User: The target is a Roadblock/LAMTOR2 domain-containing protein from Nitrososphaerota.

Target sequence: MDFDKLFSDVLNLDPSIRYAAIQNNAGKIITGGFRENVVPILNDEDIQMMHYYASQRWQTRKNIEHKIGPAKYALAEYDKIKRISFPIDEKHLLMVTTEINSDHTNIIARVLELINNSKS

Starting nanobody, numbered sequentially: QVQLVESGGGSVQAGGSLRLSCAASGSTSSIRIMGWFRQAPGKEREGVAALMKSIGRTYYANSVKGRFTVSLDNAKNTVYLQMNSLKPEDTALYYCAASEISYVGRGLNIDVDYWGQGTQVTVSA

In silico complex, binder last:
């Protein structure tokens, strides 16, 4: 899977997308960044910690998938942004943040399609 | 396993221009960011400009925006820094940098894997 291409396609998918990044199971960023002209709200240390905690939370979701099936995505809506996580494969997550007024249902559907198409 | 070789440094009067080049050789397919840092006497090394290959995006320090342009020739694995409207405060040792991580943090915070030897740029009043 070409993570750089997936990152690029996701970041350019919708104008409301602020940030996209692909991380490993330890929360290390492999490729990622903000949309041009977006001013980050979080500093670099906060972003690293959020990626680390995202991997921890996802492991919890995997621990019950034998009973309820694999998690397809997770959404957290804050006052200022939305944060959406997607499993790419057994070892990688895609993290996306959007403006609060985004159409997250449409974005989620289109991101899932991009992930599925990148598996070919 | 990546080697970076800079060229194009020199002396110029304020208002002048210089173009730096940095050729990458070796395992260059692993490089995702190429860029430029500088260090003036008595100061910390600082990021100047960078290019993320995956999306073709350029990043600049506020002090050089509008005056400097970073570009990449993919066929030659060579990154350039066009420096226009040079000021005495641009005087520094300029380093080529490359990263295998495709992420640029605030203030051009880049996890640099490979450094060049540096090329001197001197701007006289």
């Amino acid at each position: 899977m070409d993570f750089d291409k997936l990152f690029s396609d996701v970041l350019n998918l919708d104008p409301s997308i602020r940030y996209a990044a692909i991380q490993n199971n330890a929360g290390k960023i492999i490729t990622g960044g903000f949309r041009e002209n977006v001013v980050p709200i979080l500093n670099d240390e906060d972003i690293q910690m959020m990626h680390y905690y995202a991997s921890q939370r996802w492991q919890t979701r995997k621990n019950i998938e034998h009973k309820i099936g694999p998690a397809k995505y997770a959404l957290a809506e804050y006052d200022k942004i939305k944060r959406i996580s997607f499993p790419i494969d057994e070892k990688h997550l895609l993290m996306v943040t959007t403006e609060i007024n985004s159409d997250h249902t449409n974005i989620i559907a289109r991101v899932l399609e991009l992930i599925n198409n990148s598996k070919s | 396993q990546v080697q970076l070789v800079e060229s194009g440094g020199g002396s110029v009067q304020a208002g002048g221009s210089l173009r730096l080049s940095c050729a990458a050789s070796g395992s260059t397919s692993s490089i995702r960011i190429m860029g430029w840092f500088r260090q003036a006497p008595g100061k910390e090394r600082e990021g100047v400009a960078a290019l993320m290959k995956s999306i073709g995006r350029t990043y600049y320090a506020n002090s050089v925006k509008g005056r400097f342009t970073v570009s990449l020739d993919n066929a030659k694995n060579t990154v350039y820094l066009q420096m226009n409207s040079l000021k005495p405060e641009d005087t520094a040792l300029y380093y080529c940098a490359a990263s295998e991580i495709s992420y640029v943090g605030r203030g051009l915070n880049i996890d640099v894997d490979y450094w060049g030897q540096g090329t001197q740029v001197t701007v006289s009043a």

Advisor: All structures and binding outcomes here are computational predictions, not measurements.

User: What do Tyr103Glu and Arg106Ile in the nanobody's CDR3 do?

Advisor: Predicted binding is far weaker than for the starting design, which remains the reference. There, Tyr103 lies against target Tyr19, Ile29, Gly32 and Gly33, while Arg106 hydrogen-bonds to the backbone of target Pro40. The mutant cannot be placed reliably, but a charged glutamate plausibly suits the ring's largely nonpolar patch poorly.

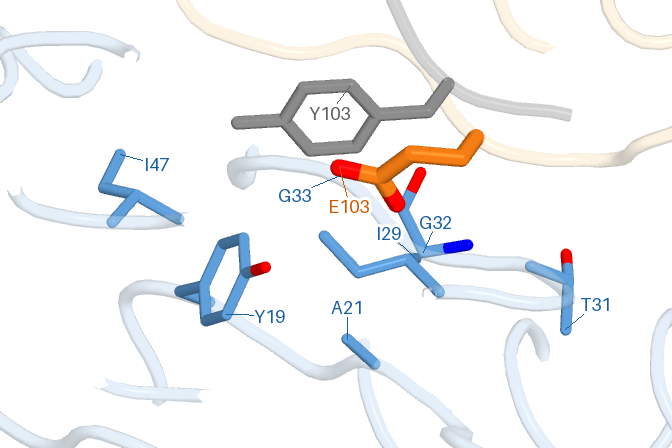
Tyr103Glu near target Tyr19, Ile29 and Gly32, with the old side chain gray, the new one orange and target residues blue. Here and below, any dashes link polar atoms that lie close in one sampled model; a bond that most other predictions lack is treated as absent in the text.

User: What about Arg57Gln with Tyr103Phe?

Advisor: Computed binding drops sharply, and no dependable pose emerges. In the reference, CDR2's Arg57 hydrogen-bonds to the backbone of target Phe34 and touches Glu36. Glutamine is shorter and neutral, while phenylalanine keeps the ring without its hydroxyl. Either loss could matter.

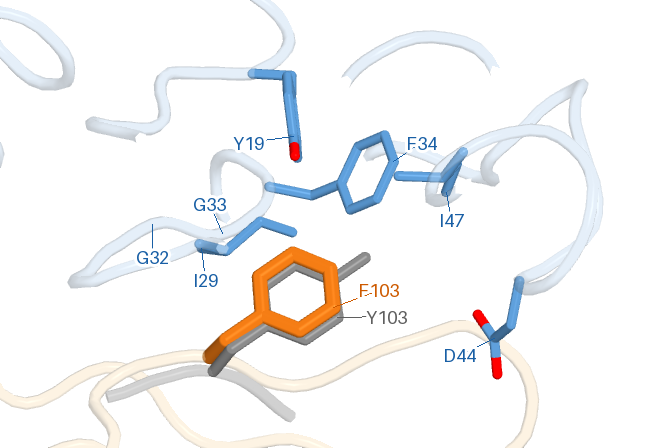
Tyr103Phe beside target Tyr19, Ile29 and Gly33.

User: And Met52Ile with Ile101Trp?

Advisor: Predicted binding is greatly reduced. Met52 in CDR2 only grazes target Phe7 and Gly32, and Ile101 in CDR3 rests on target Lys28. A branched isoleucine or bulky tryptophan may fit badly, though the mutant's placement is too uncertain to tell.

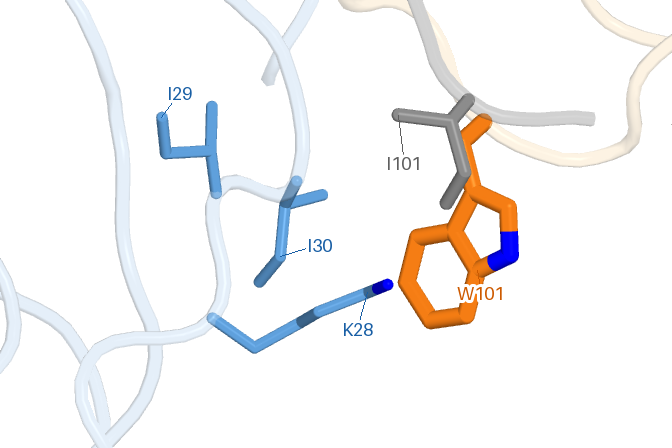
Ile101Trp near target Lys28, Ile29 and Ile30.

User: How do Ser54Gly and Tyr103Asn fare?

Advisor: Predicted binding is much weaker, with no trustworthy pose. Glycine removes the CDR2 side chain beside target Asp4, and a small, polar asparagine probably cannot cover target Tyr19 and Ile29 as the ring does.

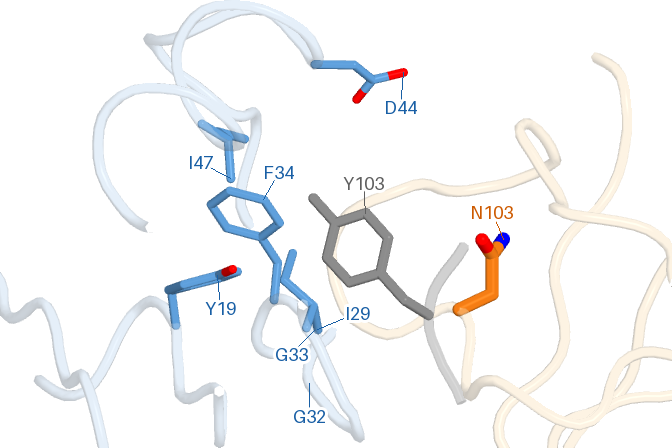
Tyr103Asn, overlaid on the reference pose, with target Tyr19, Ile29 and Gly32.

User: What happens with Arg57Ser and Ser102Ala?

Advisor: Computed binding goes down, and the pose becomes uncertain. Ser102 pairs its backbone with target Ile30 and Gly32 and hydrogen-bonds to Thr31. Alanine lacks its hydroxyl, and serine at 57 lacks arginine's reach toward target Phe34, so both may cost polar contacts.

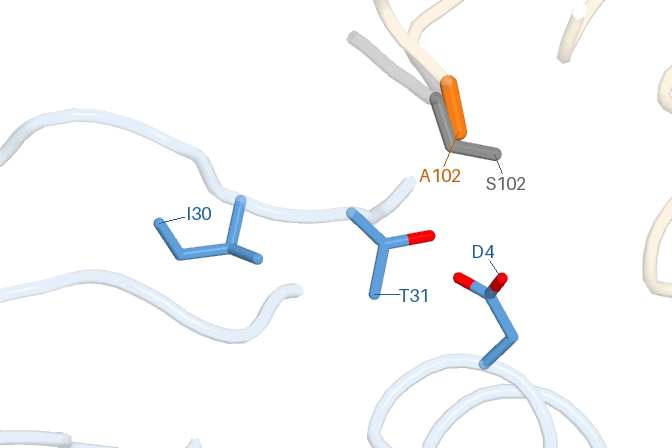
Ser102Ala with target Asp4, Ile30 and Thr31.

User: And Ser102Arg with Gly105Pro?

Advisor: Predicted binding falls steeply, leaving no reliable pose. Arginine may crowd the target strand where serine fits closely. Gly105 only brushes target Asp44, but proline could restrict the loop's shape.

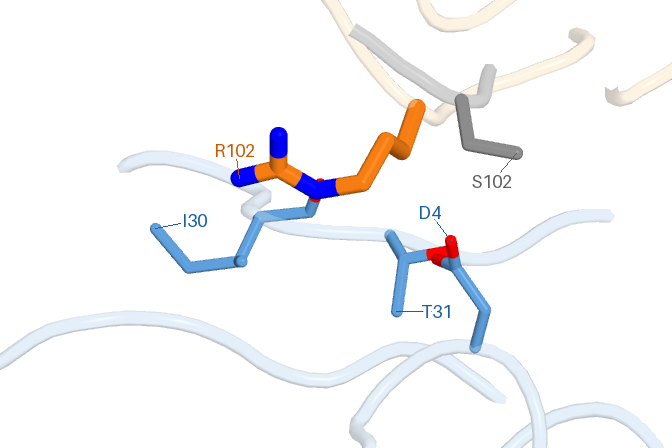
Ser102Arg near target Asp4, Ile30 and Thr31.

User: What do Arg57Gln and Gly105Arg do?

Advisor: They greatly reduce predicted binding. Glutamine may lose the bond to target Phe34, while arginine adds bulk and charge near target Asp44. Both mutants carrying Arg57Gln fare badly, but neither isolates it or gives a credible pose.

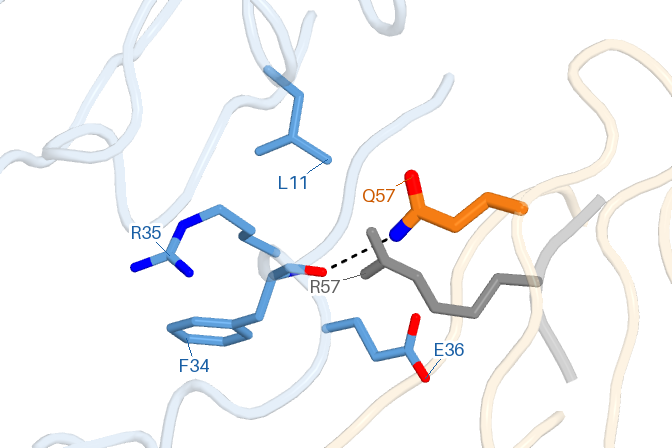
Arg57Gln with target Leu11, Phe34 and Glu36.

User: How about Ser54Tyr with Tyr103Leu?

Advisor: Computed binding is far lower, and the placement is unresolved. Tyrosine adds bulk beside target Asp4. Leucine keeps position 103 hydrophobic but may not match a flat ring against target Gly32 and Gly33.

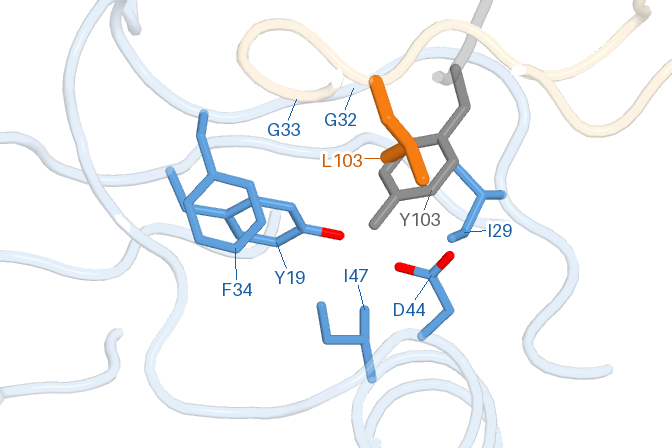
Tyr103Leu beside target Tyr19, Gly32 and Gly33.

User: And Arg32Lys with Arg106Ile?

Advisor: Predicted binding is improved, and this mutant becomes the reference. Lys32 in CDR1 preserves the salt bridge to target Asp4. Ile106 gives up the hydrogen bond to target Pro40 but sits against Pro40, Asn43 and Asp44, keeping its backbone bond to Asp44. Binder Ser102 loses bonds to target Ile30 and Thr31, so the contacts do not readily explain the gain. Since Arg106Ile is tolerated here, Tyr103Glu seems the likelier cause of their earlier joint loss.

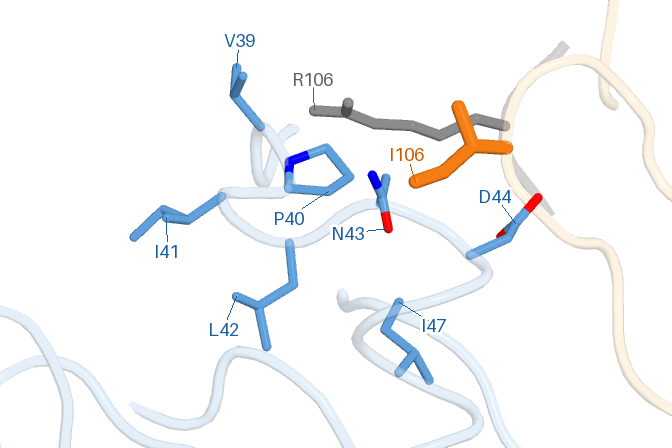
Arg106Ile with target Pro40, Asn43 and Asp44.

User: What follows from Gly105Lys and Ile106Ala?

Advisor: Computed binding goes up, and both substitutions carry forward. Lys105 forms a salt bridge with target Asp44, which glycine hardly touches. Ala106 leaves target Asn43 and Asp44 and nestles against Phe34 and Pro40. The pose shifts: binder Met52 settles on target Asp4 and Phe7, binder Ile55 leaves Phe7 and Ser8, and binder Arg57 switches its hydrogen bond from Phe34 to Ser8. Both the charge pairing and the smaller neighbor may contribute.

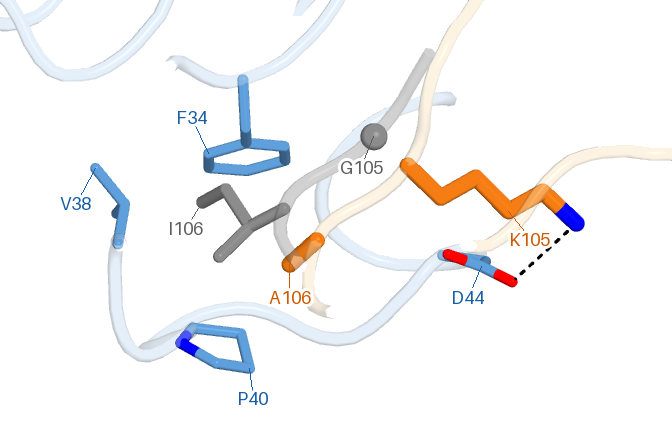
Gly105Lys and Ile106Ala near target Phe34, Pro40 and Asp44, with the old binder overlaid on the new pose.

User: What about Ile55Asp with Gly107Glu?

Advisor: Predicted binding is much weaker than the new reference's. Ile55 packs against target Asp4 and Lys5, whereas Asp55 hydrogen-bonds to Ser8. Position 107 makes no lasting contact either way. Binder Lys32 regains its salt bridge to target Asp4, but binder Met52 and Ser54 lose interactions there, and binder Tyr59 leaves target Glu36. Added negative charge may be unwelcome near these acidic residues.

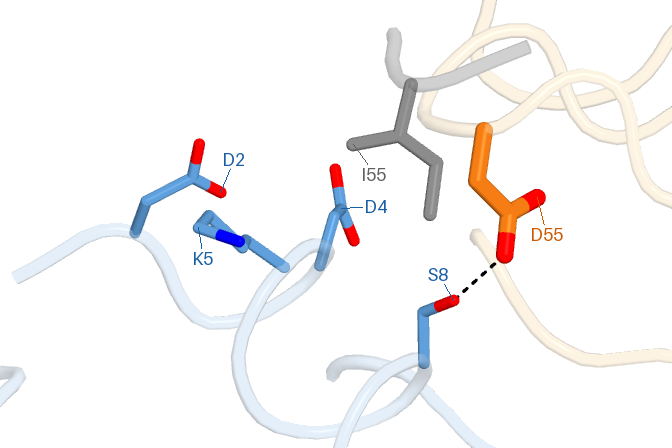
Ile55Asp among target Asp2, Asp4, Lys5 and Ser8.

User: And Ser102Lys with Lys105Val?

Advisor: Computed binding drops heavily, with no convincing pose. Valine cannot form the salt bridge to target Asp44, and lysine at 102, like arginine earlier, may be too long beside target Thr31.

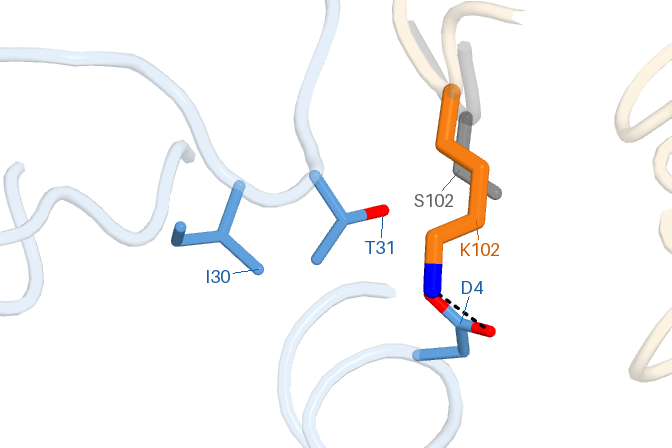
Ser102Lys near target Asp4, Ile30 and Thr31.

User: How do Ser54Arg and Tyr103Leu compare with the reference?

Advisor: Predicted binding is reduced. Arg54 replaces a hydrogen bond to target Asp4 with salt bridges to Asp2 and Asp4, while binder Met52 loses its Asp4 contact. Leu103 still touches target Ile29 and Gly32 but loses Gly33 and both the packing and hydrogen bond with Tyr19. These losses seem to outweigh the new charge pairs.

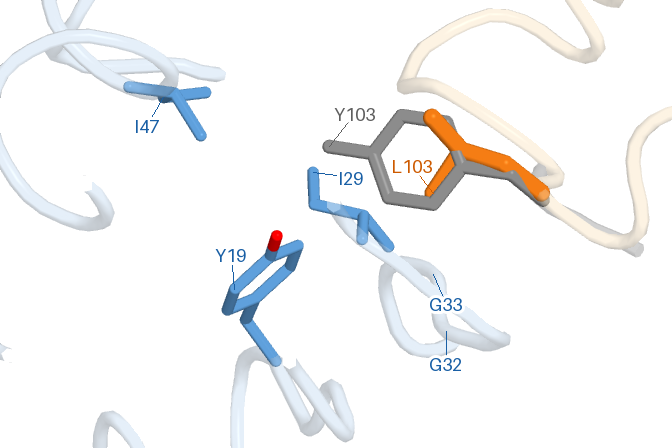
Tyr103Leu with target Tyr19, Ile29 and Gly32.

User: What do Val104Ile and Gly107Asn do?

Advisor: Predicted binding is stronger, making this mutant the reference. Ile104 keeps valine's backbone pairing with target Gly32 and Phe34. Asn107 lightly touches target Val38 and Pro40, where glycine has no stable contact, and framework Asn62 gains a backbone hydrogen bond to target Asn37. The larger side chains may fill the interface better.

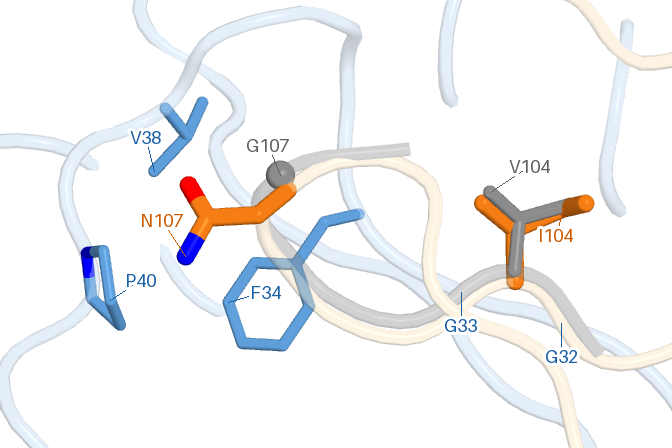
Val104Ile and Gly107Asn near target Gly32, Phe34, Val38 and Pro40.

User: And Ile104Val with Lys105Gly?

Advisor: Computed binding goes down sharply. Val104 pairs with target Gly32 but no longer Phe34, and glycine forfeits the salt bridge to target Asp44. Binder Asn109 picks up a hydrogen bond to Asp44, while CDR2 rearranges and its Arg57 loses the bond to target Ser8. The missing salt bridge is a plausible contributor.

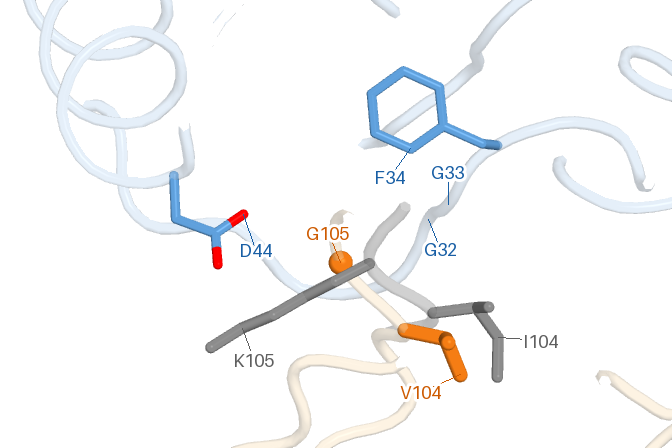
Ile104Val and Lys105Gly with target Gly32, Phe34 and Asp44.

User: What about Arg57Phe with Ile101Val?

Advisor: Predicted binding is weaker. Arg57 hydrogen-bonds to target Ser8 and Asn12 and lies along Leu11. Phenylalanine rests on Phe7, Ser8 and Leu11 but cannot make those bonds, suggesting that this target helix favors a polar tip. Position 101 has no persistent contact, though an indirect effect remains possible.

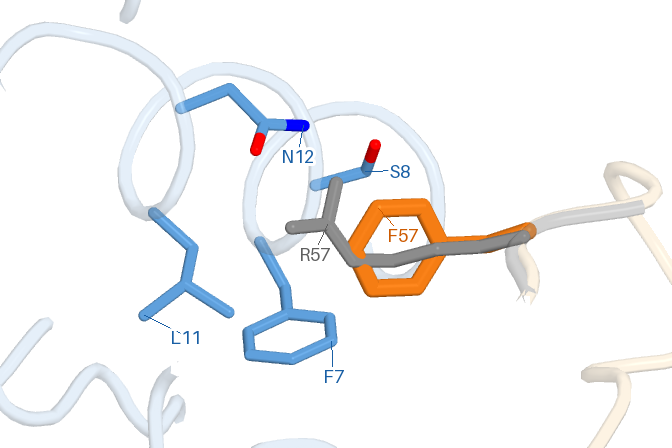
Arg57Phe against target Phe7, Ser8, Leu11 and Asn12.

User: And Ile101Val with Ile104Val?

Advisor: Predicted binding is reduced, which the contacts do not explain. Position 101 still makes no stable contact, and Val104 keeps the backbone bonds to target Gly32 and Phe34. Trimming these side chains may loosen packing within CDR3.

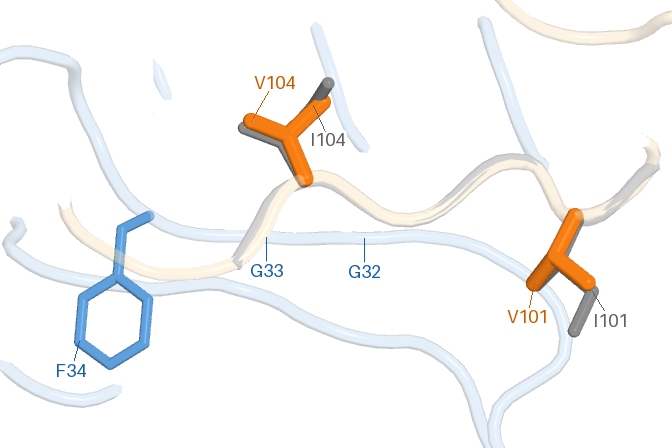
Ile104Val and Ile101Val with target Gly32, Gly33 and Phe34.

User: Which design is best overall?

Advisor: It is the one carrying Arg32Lys, Val104Ile, Gly105Lys, Arg106Ala and Gly107Asn. Its predicted binding is far stronger than the starting design's, and its interface is modelled with moderate confidence.

Final sequence: QVQLVESGGGSVQAGGSLRLSCAASGSTSSIKIMGWFRQAPGKEREGVAALMKSIGRTYYANSVKGRFTVSLDNAKNTVYLQMNSLKPEDTALYYCAASEISYIKANLNIDVDYWGQGTQVTVSA

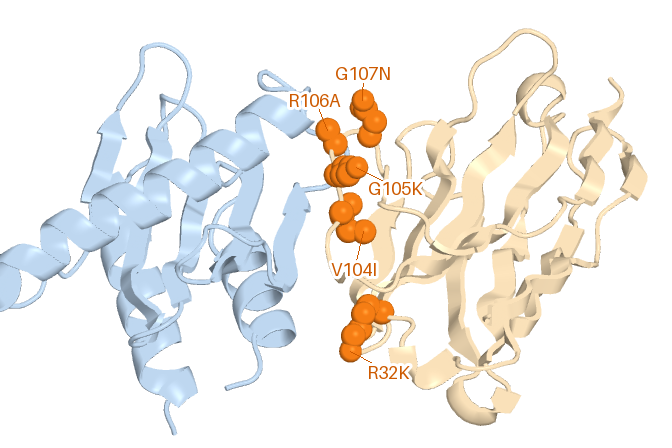
The final complex, with the target pale blue, the binder pale orange and the substituted side chains as orange spheres.

User: What does this target want from a binder?

Advisor: The predictions favor a CDR3 that pairs its backbone with the target strand at Gly32 and Phe34, using a small serine at 102 and isoleucine at 104. They favor tyrosine at 103, covering target Ile29, Gly32 and Gly33 and hydrogen-bonding to Tyr19. Lysine at 105 complements target Asp44, alongside a small nonpolar residue at 106 against target Phe34 and Pro40.

In CDR2, hydrophobic Met52 and Ile55 and polar Ser54 meet the target helix around Asp4, while the long binder Arg57 reaches target Ser8 and Asn12. Binder Tyr59, Tyr60, Asn62 and Lys65 add support at target Glu36 and Asn37.

The predictions disfavor replacing Tyr103 or Arg57, long side chains at 102, removing lysine from 105, and acidic residues at 55 and 107 together. Because the substitutions come in pairs, each single-position preference remains an inference.